Biochemist: How does the starting antibody Fv sit on its target, the nitrite reductase small subunit from Gammaproteobacteria?

Target: MFSRSDLLENSGVCVLVEDVQVAVFYLPNETPEVYALGNHDPIGKANVLSRGIVGDINGELVVASPLYKQHFSLVTGRCLEEADVQVPVYQVRLEGETVVVSL

Starting design: VH: EVQLVQSGAEVKKPGSSVKVSCKASGYTFTDFDMHWVRQAPGQGLEWIGEIDPEDGKTNYNQKFKDRATLTVDKSTSTAYMELSSLRSEDTAVYYCAREGFDEDIDEFQVIWGQGTLVTVSS VL: DIQMTQSPSSVSASVGDRVTITCKASQGIYLAVAWYQQKPGKSPKLLIYATDNLASGVPSRFSDSGSGTDFTLTISSLQPEDFATYFCQQQSYTPRTFGGGTKVEIK

A model of the two together, with the target as the first chain:
Amino acid sequence: MFSRSDLLENSGVCVLVEDVQVAVFYLPNETPEVYALGNHDPIGKANVLSRGIVGDINGELVVASPLYKQHFSLVTGRCLEEADVQVPVYQVRLEGETVVVSL
Amino acid sequence: EVQLVQSGAEVKKPGSSVKVSCKASGYTFTDFDMHWVRQAPGQGLEWIGEIDPEDGKTNYNQKFKDRATLTVDKSTSTAYMELSSLRSEDTAVYYCAREGFDEDIDEFQVIWGQGTLVTVSS
Amino acid sequence: DIQMTQSPSSVSASVGDRVTITCKASQGIYLAVAWYQQKPGKSPKLLIYATDNLASGVPSRFSDSGSGTDFTLTISSLQPEDFATYFCQQQSYTPRTFGGGTKVEIK
Repeated sequence: MFSRSDLLENSGVCVLVEDVQVAVFYLPNETPEVYALGNHDPIGKANVLSRGIVGDINGELVVASPLYKQHFSLVTGRCLEEADVQVPVYQVRLEGETVVVSL
Repeated sequence: EVQLVQSGAEVKKPGSSVKVSCKASGYTFTDFDMHWVRQAPGQGLEWIGEIDPEDGKTNYNQKFKDRATLTVDKSTSTAYMELSSLRSEDTAVYYCAREGFDEDIDEFQVIWGQGTLVTVSS
Repeated sequence: DIQMTQSPSSVSASVGDRVTITCKASQGIYLAVAWYQQKPGKSPKLLIYATDNLASGVPSRFSDSGSGTDFTLTISSLQPEDFATYFCQQQSYTPRTFGGGTKVEIK
């Protein structure tokens, strides 16, 4: 759990949950407003997904990795460019001023 | 502080093989892929392939797949590129390069070895 | 494989000139384009990665732009240390491929 005030609109933050780096994205104009992926980019081999650019490709919410610009679905964790590549997706919700992430 | 030091220049006959070494220091060897690139005299750069030092998994440029072999020795933090059936057009400077995001310094880097001249004379 | 067609092959310029180098990909690629500088007898040096990301220590006179198939490196005001050969590289797909290079020479 961590504070809602730590979220950045239309971008990600990295949090550590039970020794797992989780990228949490806050999209205030979407339903749900928050999304959580593993922070590790398996193509770029670094923990950077929270730093990626959030966007929409054909109606699908994605984050583009800052390293090589592959897009990962915020909903499914799948890489749009490489069908066999996927990152973990975690449950996340807002409870008042608290962000709750469940592995 | 990160350094890639390559083996010295070699002169080879056509049909022989060459094995170039690339010794890494200043970082955890298995954390970054190693790439191999060559440059013929007065020419552009050509990607040969890459190897993941953690598990030894390789990707080759199709042009070289039957002649190039990339390997690593984790115990010495050394990458190797072997090219067989050498021809005069294989005369080039061969580079190793470490590419990736260094999380300790928060920077994307490409660190190159000094290059190894391989001359194939007929 | 993705072909990177780089132009011009050479340019003759003076200190202070604006220099523009282009690379065209044989098919659409994402913004995973890198630019390298190479001086004679030296290893290449990364200038820009993933389009619009200046590598550490690279002067702000270097910039790039592009999308789809067309990518451009710009040196806004050429300095004496910028006379070198420049290469683009696509990093979107395996195998990685380089442009043919552009030699920037003193006029």

Structural biologist: H: and L: mark the antibody's heavy and light chains, target residues are unprefixed, and numbering is sequential along each chain. Both chains surround Tyr68. The heavy chain also covers the Lys45 loop and Arg51, while the light chain meets Lys69, His71 and Glu81. All structures and outcomes here are computed and would need experimental checking.

Biochemist: H:Glu103 touches Ala46 and hydrogen-bonds to Asn47, L:Leu31 meets Lys69, and L:Tyr49 grazes Pro66. What happens with H:Glu103 to Trp, L:Leu31 to Thr and L:Tyr49 to Leu?

Structural biologist: Predicted binding gets much weaker. No reliable pose emerges to explain why.

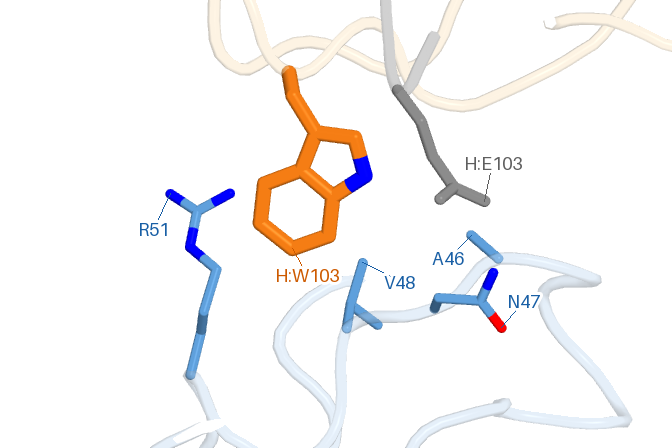
H:Glu103 to Trp near Ala46 and Asn47, with the old side chain gray, the new orange and target residues blue. These views use one predicted model apiece and draw its polar contacts as dashes; some don't hold up in repeat predictions, and the text doesn't count them.

Biochemist: H:Phe108 touches Tyr68, L:Tyr30 meets His71 and Glu81, and L:Tyr93 has no steady partner. Would H:Phe108 to Leu, L:Tyr30 to Gly and L:Tyr93 to Arg give a better binder?

Structural biologist: No, a worse one is predicted. Its placement is uncertain, but losing the L:Tyr30 ring may cost packing.

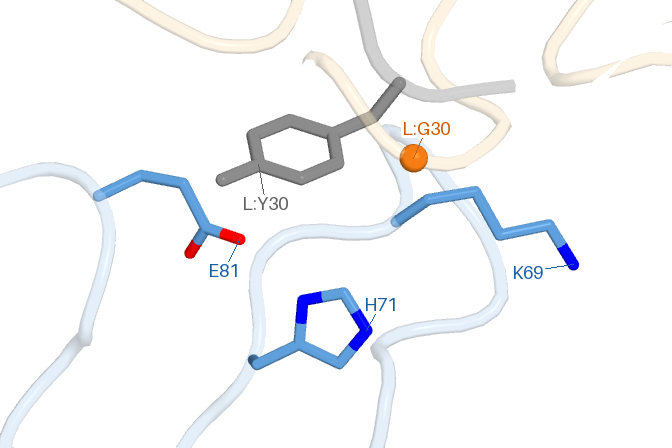
L:Tyr30 to Gly near His71 and Glu81.

Biochemist: H:Asp52 salt-bridges Lys45, while H:Phe108 and L:Ala32 touch Tyr68. Are H:Asp52 to Phe, H:Phe108 to Leu and L:Ala32 to Ser favourable or unfavourable?

Structural biologist: Neither; together they look neutral in the prediction. Phenylalanine rests against Lys45, leucine keeps Tyr68, and serine hydrogen-bonds to Tyr68's backbone. New bonds, including others to Gln70 and Glu82, may offset the lost salt bridge.

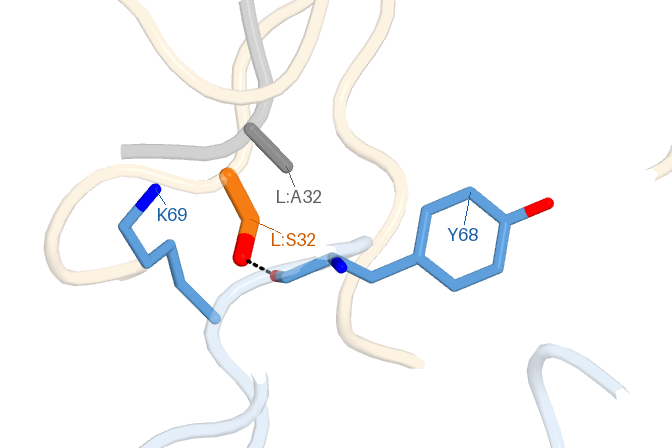
L:Ala32 to Ser beside Tyr68 and Lys69.

Biochemist: H:Glu99 hydrogen-bonds to Tyr68, which L:Ala32 also touches, and L:Tyr49 brushes Pro66. Do H:Glu99 to Tyr, L:Ala32 to Leu and L:Tyr49 to Met weaken binding?

Structural biologist: Yes, greatly, by prediction. There is no dependable pose, though larger side chains might crowd Tyr68.

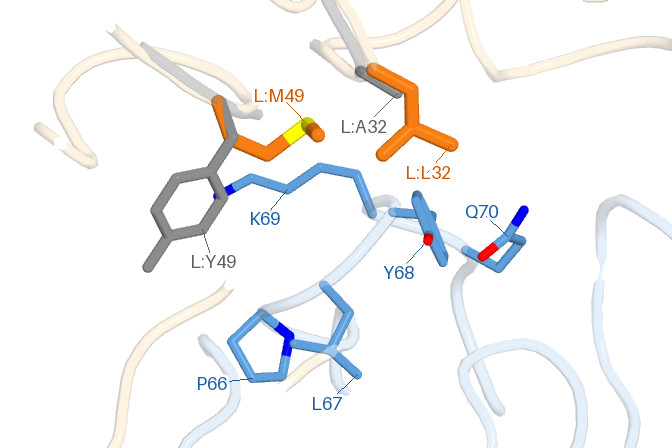
L:Ala32 to Leu and L:Tyr49 to Met, overlaid on the earlier pose near Pro66 and Tyr68.

Biochemist: H:Asp33 salt-bridges Lys45, H:Glu99 bonds to Tyr68, and H:Ile105 lacks steady contact. Are H:Asp33 to Thr, H:Glu99 to Met and H:Ile105 to Leu an upgrade or a downgrade?

Structural biologist: A predicted sideways move. Threonine and methionine only graze the old partners, but H:Glu54 now salt-bridges Lys45, perhaps compensating. The starting design stays.

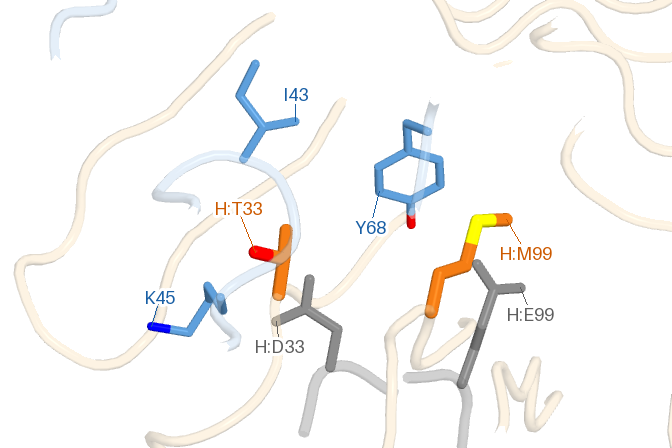
H:Asp33 to Thr and H:Glu99 to Met near Lys45 and Tyr68.

Biochemist: Are H:Ile105 to Leu, H:Phe108 to Ile and L:Ala32 to Ser deleterious? The last two replace contacts with Tyr68.

Structural biologist: No, they are predicted to be advantageous, making this the best design so far. H:Ile108 touches both Leu67 and Tyr68, and L:Ser32 bonds to Tyr68's backbone; H:Leu105 has no steady partner. The light-chain backbone gains hydrogen bonds to Lys69, Gln70 and Glu82, while H:Glu103 loses some contact. A branched hydrophobe and a small hydroxyl may fit better around Tyr68, though no substitution is isolated.

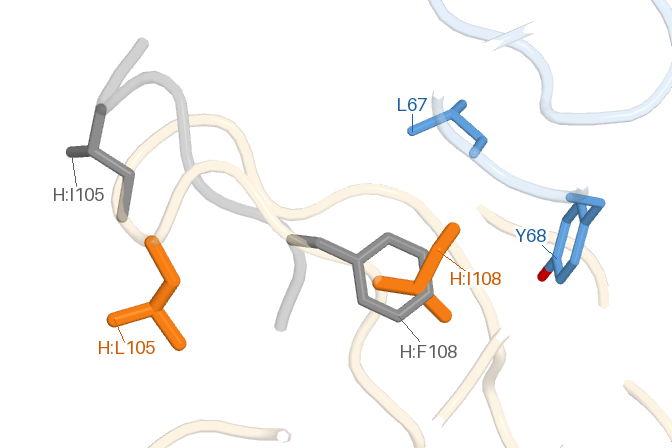
H:Phe108 to Ile and H:Ile105 to Leu, with Leu67 and Tyr68.

Biochemist: L:Tyr30 now touches Ile57, His71 and Glu81, and L:Ser92's backbone bonds to Gln70. What happens with L:Tyr30 to Phe and L:Ser92 to Arg?

Structural biologist: Predicted binding improves, and both carry forward. Phenylalanine lies against Lys69 and His71, and arginine salt-bridges Glu81, although L:Thr94's backbone bond to Glu82 goes. Either the charge pairing or the less polar ring could be responsible.

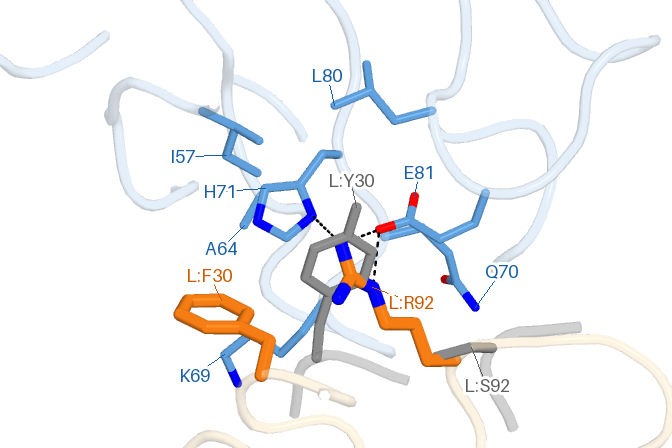
L:Tyr30 to Phe and L:Ser92 to Arg near His71 and Glu81.

Biochemist: H:Asp52 pairs with Lys45, and L:Arg92 and L:Tyr93 both contact Glu81. Would H:Asp52 to Thr, L:Arg92 to Ser and L:Tyr93 to Arg give a better binder?

Structural biologist: Yes, by prediction, and it becomes the best design so far. Threonine hydrogen-bonds to Lys45, and the backbone bonds to Gln70 and Glu82 return. L:Arg93 rests on Glu81 without a salt bridge. Moving the arginine may keep positive charge near these acidic residues while letting the loop settle.

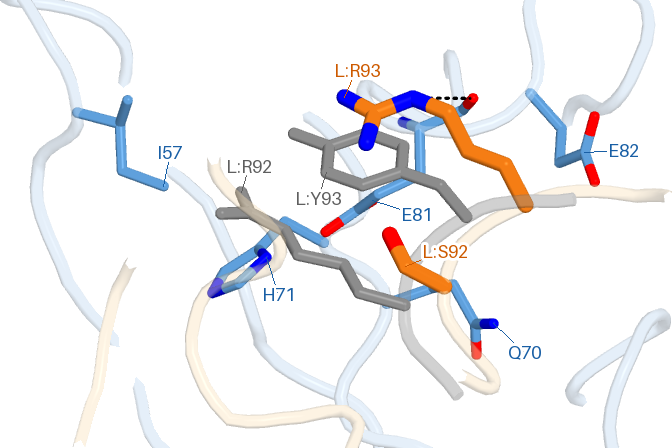
L:Arg92 to Ser and L:Tyr93 to Arg near Gln70, Glu81 and Glu82.

Biochemist: H:Ile108 touches Leu67 and Tyr68; L:Phe30 now touches Ile57 and His71. Are H:Ile108 to Leu and L:Phe30 to Tyr favourable or unfavourable?

Structural biologist: Strongly unfavourable, as modelled. Leucine loses Leu67 and tyrosine loses Ile57. Despite gains elsewhere, these hydrophobic contacts seem to matter, though their effects cannot be separated.

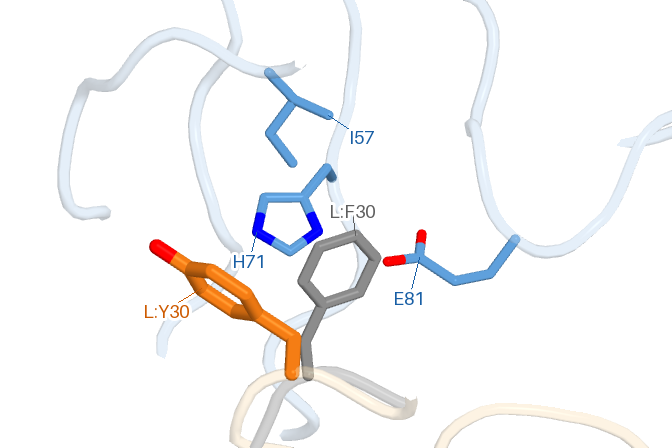
L:Phe30 to Tyr near Ile57 and His71.

Biochemist: H:Asp106 salt-bridges Arg51, H:Ile108 meets Leu67 and Tyr68, and L:Ser32 bonds to Tyr68's backbone. Do H:Asp106 to Glu, H:Ile108 to Val and L:Ser32 to Trp weaken binding?

Structural biologist: Yes, a far weaker binder is expected. It finds no convincing pose; tryptophan is plausibly too bulky for serine's place.

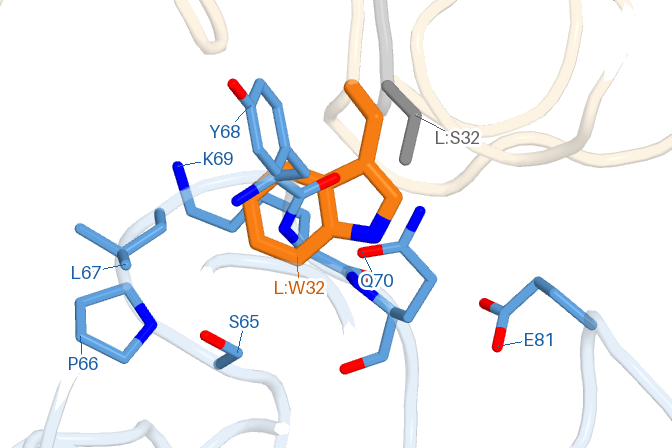
L:Ser32 to Trp, overlaid on the earlier pose near Tyr68 and Lys69.

Biochemist: H:Thr52 bonds to Lys45, L:Arg93 touches Glu81, and L:Thr94 bonds to Glu82. Are H:Thr52 to Val, L:Arg93 to Asn and L:Thr94 to Lys an upgrade or a downgrade?

Structural biologist: A predicted downgrade. Asparagine bonds to Glu81's backbone, but valine hardly reaches Lys45, and lysine keeps only the backbone bond to Glu82. Losing the threonine hydroxyls probably contributes.

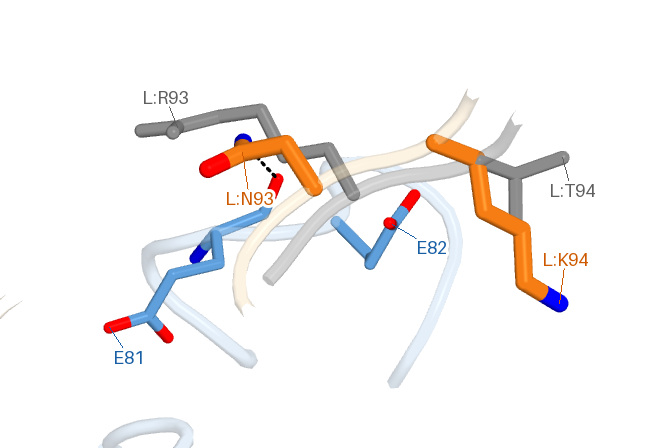
L:Arg93 to Asn and L:Thr94 to Lys beside Glu81 and Glu82.

Biochemist: Are H:Thr52 to Pro, H:Asp106 to Ser and L:Ser32 to Leu deleterious? They replace polar partners of Lys45, Arg51 and Tyr68, respectively.

Structural biologist: Yes, severely so in the prediction. The pose is unresolved, but proline and leucine lack hydroxyls and serine lacks charge, so those links are probably lost.

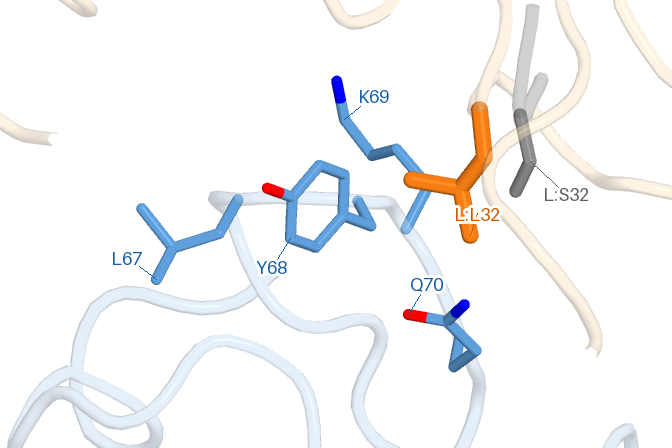
L:Ser32 to Leu, overlaid on the earlier pose near Tyr68.

Biochemist: H:Phe101 lies against Ala46 and Leu67, and L:Arg93 against Glu81. What happens with H:Phe101 to Met and L:Arg93 to Tyr?

Structural biologist: Computed binding weakens sharply, with no trustworthy pose. Earlier designs accommodate L:Tyr93, so I suspect the missing phenylalanine ring.

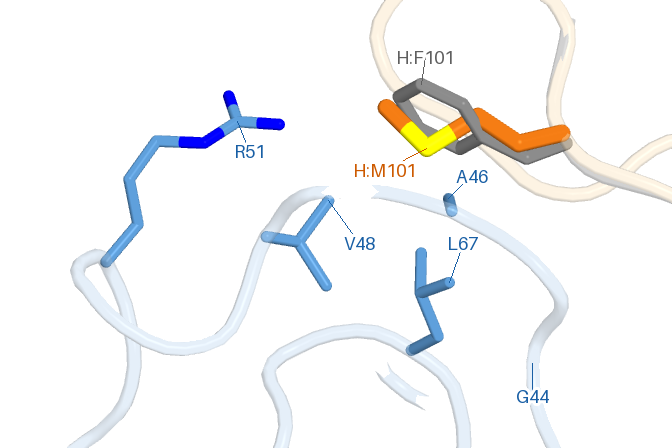
H:Phe101 to Met near Ala46 and Leu67.

Biochemist: H:Val110 has no steady contact, while L:Phe30 covers Ile57 and His71. Would H:Val110 to Thr and L:Phe30 to Gly give a better binder?

Structural biologist: No, a far worse one is predicted. Neither new residue holds onto the target, and removing the ring's packing is the likelier cause.

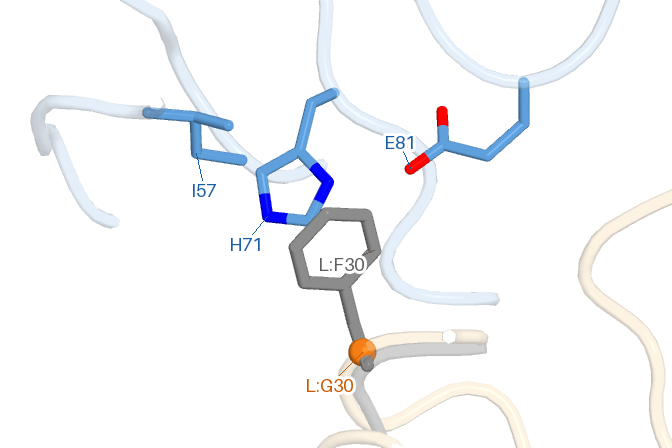
L:Phe30 to Gly near Ile57 and His71.

Biochemist: L:Ala50 touches Tyr68, and its backbone bonds to Lys69, as L:Ser92's does to Gln70. Are L:Ala50 to Tyr and L:Ser92 to Asn favourable or unfavourable?

Structural biologist: Very unfavourable, as computed. Without a reliable pose, I can only suggest that tyrosine overfills alanine's space.

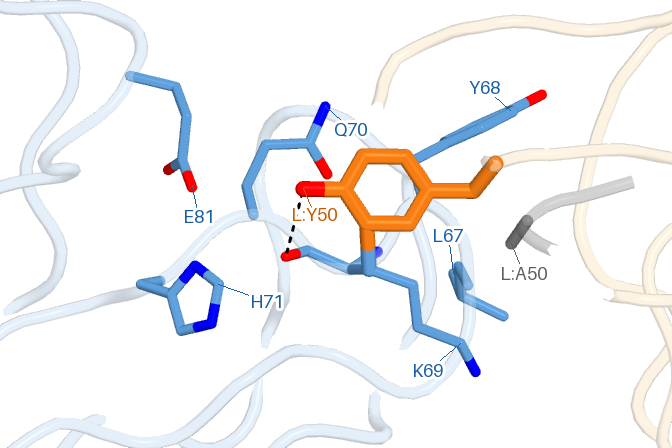
L:Ala50 to Tyr near Tyr68 and Lys69.

Biochemist: L:Phe30 meets Ile57 and His71, and L:Arg96 grazes Tyr68. Do L:Phe30 to Ile and L:Arg96 to Leu weaken binding?

Structural biologist: Yes, predicted binding is much weaker, and the placement is uncertain. Isoleucine may replace a flat ring poorly, though losing arginine could also matter.

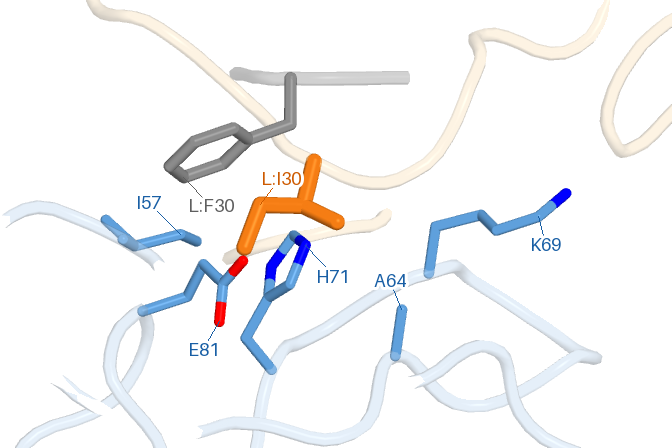
L:Phe30 to Ile, overlaid on the earlier pose near Ile57 and His71.

Biochemist: H:Phe101 touches Ala46 and Leu67, L:Leu31 touches Lys69, and L:Ser32 bonds to Tyr68. Are H:Phe101 to Leu, L:Leu31 to Tyr and L:Ser32 to Tyr deleterious?

Structural biologist: Yes, highly deleterious by prediction. No clear pose forms; lost aromatic packing and crowding near Tyr68 are both plausible.

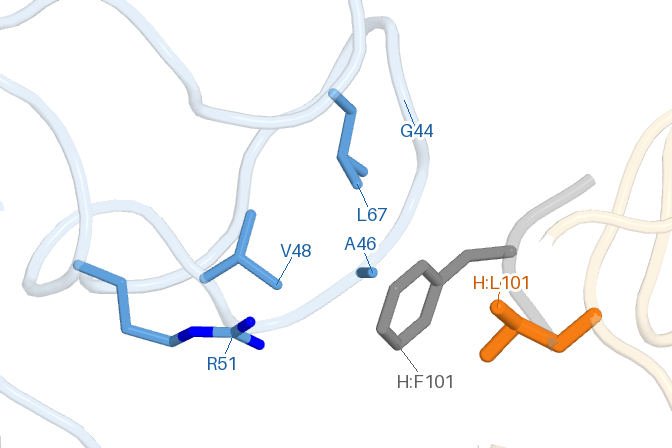
H:Phe101 to Leu, overlaid on the earlier pose near Ala46 and Leu67.

Biochemist: Which design is best overall, and what does this target want?

Structural biologist: The best design is: VH: EVQLVQSGAEVKKPGSSVKVSCKASGYTFTDFDMHWVRQAPGQGLEWIGEITPEDGKTNYNQKFKDRATLTVDKSTSTAYMELSSLRSEDTAVYYCAREGFDEDLDEIQVIWGQGTLVTVSS VL: DIQMTQSPSSVSASVGDRVTITCKASQGIFLSVAWYQQKPGKSPKLLIYATDNLASGVPSRFSDSGSGTDFTLTISSLQPEDFATYFCQQQSRTPRTFGGGTKVEIK

It carries H:Asp52 to Thr, H:Ile105 to Leu, H:Phe108 to Ile, L:Tyr30 to Phe, L:Ala32 to Ser and L:Tyr93 to Arg, and is predicted to bind far better than the start.

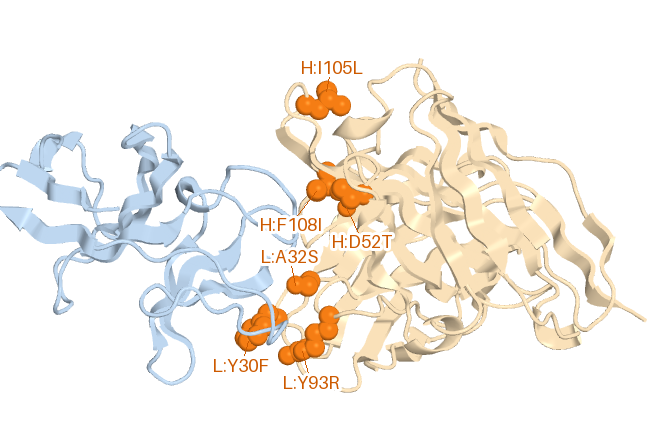
The final complex, with the target pale blue, the binder pale orange and substituted side chains as orange spheres.

Because the substitutions come in groups, individual preferences are inferences. The predictions favor shaped hydrophobic contacts: H:Phe101 on Ala46 and Leu67, H:Ile108 on Leu67 and Tyr68, and L:Phe30 on Ile57 and His71. They favor small residues beside Tyr68, namely L:Ser32 and L:Ala50, with the light-chain backbone close enough to hydrogen-bond to Lys69, Gln70 and Glu82.

Around that core, they favor polar partners: H:Asp33 and H:Thr52 for Lys45, H:Asp106 for Arg51, L:Arg93 beside Glu81, and L:Thr94 for Glu82. They argue against adding bulk at L:Ser32 or L:Ala50, removing the rings of L:Phe30 or H:Phe101, or stripping away those polar links without replacement.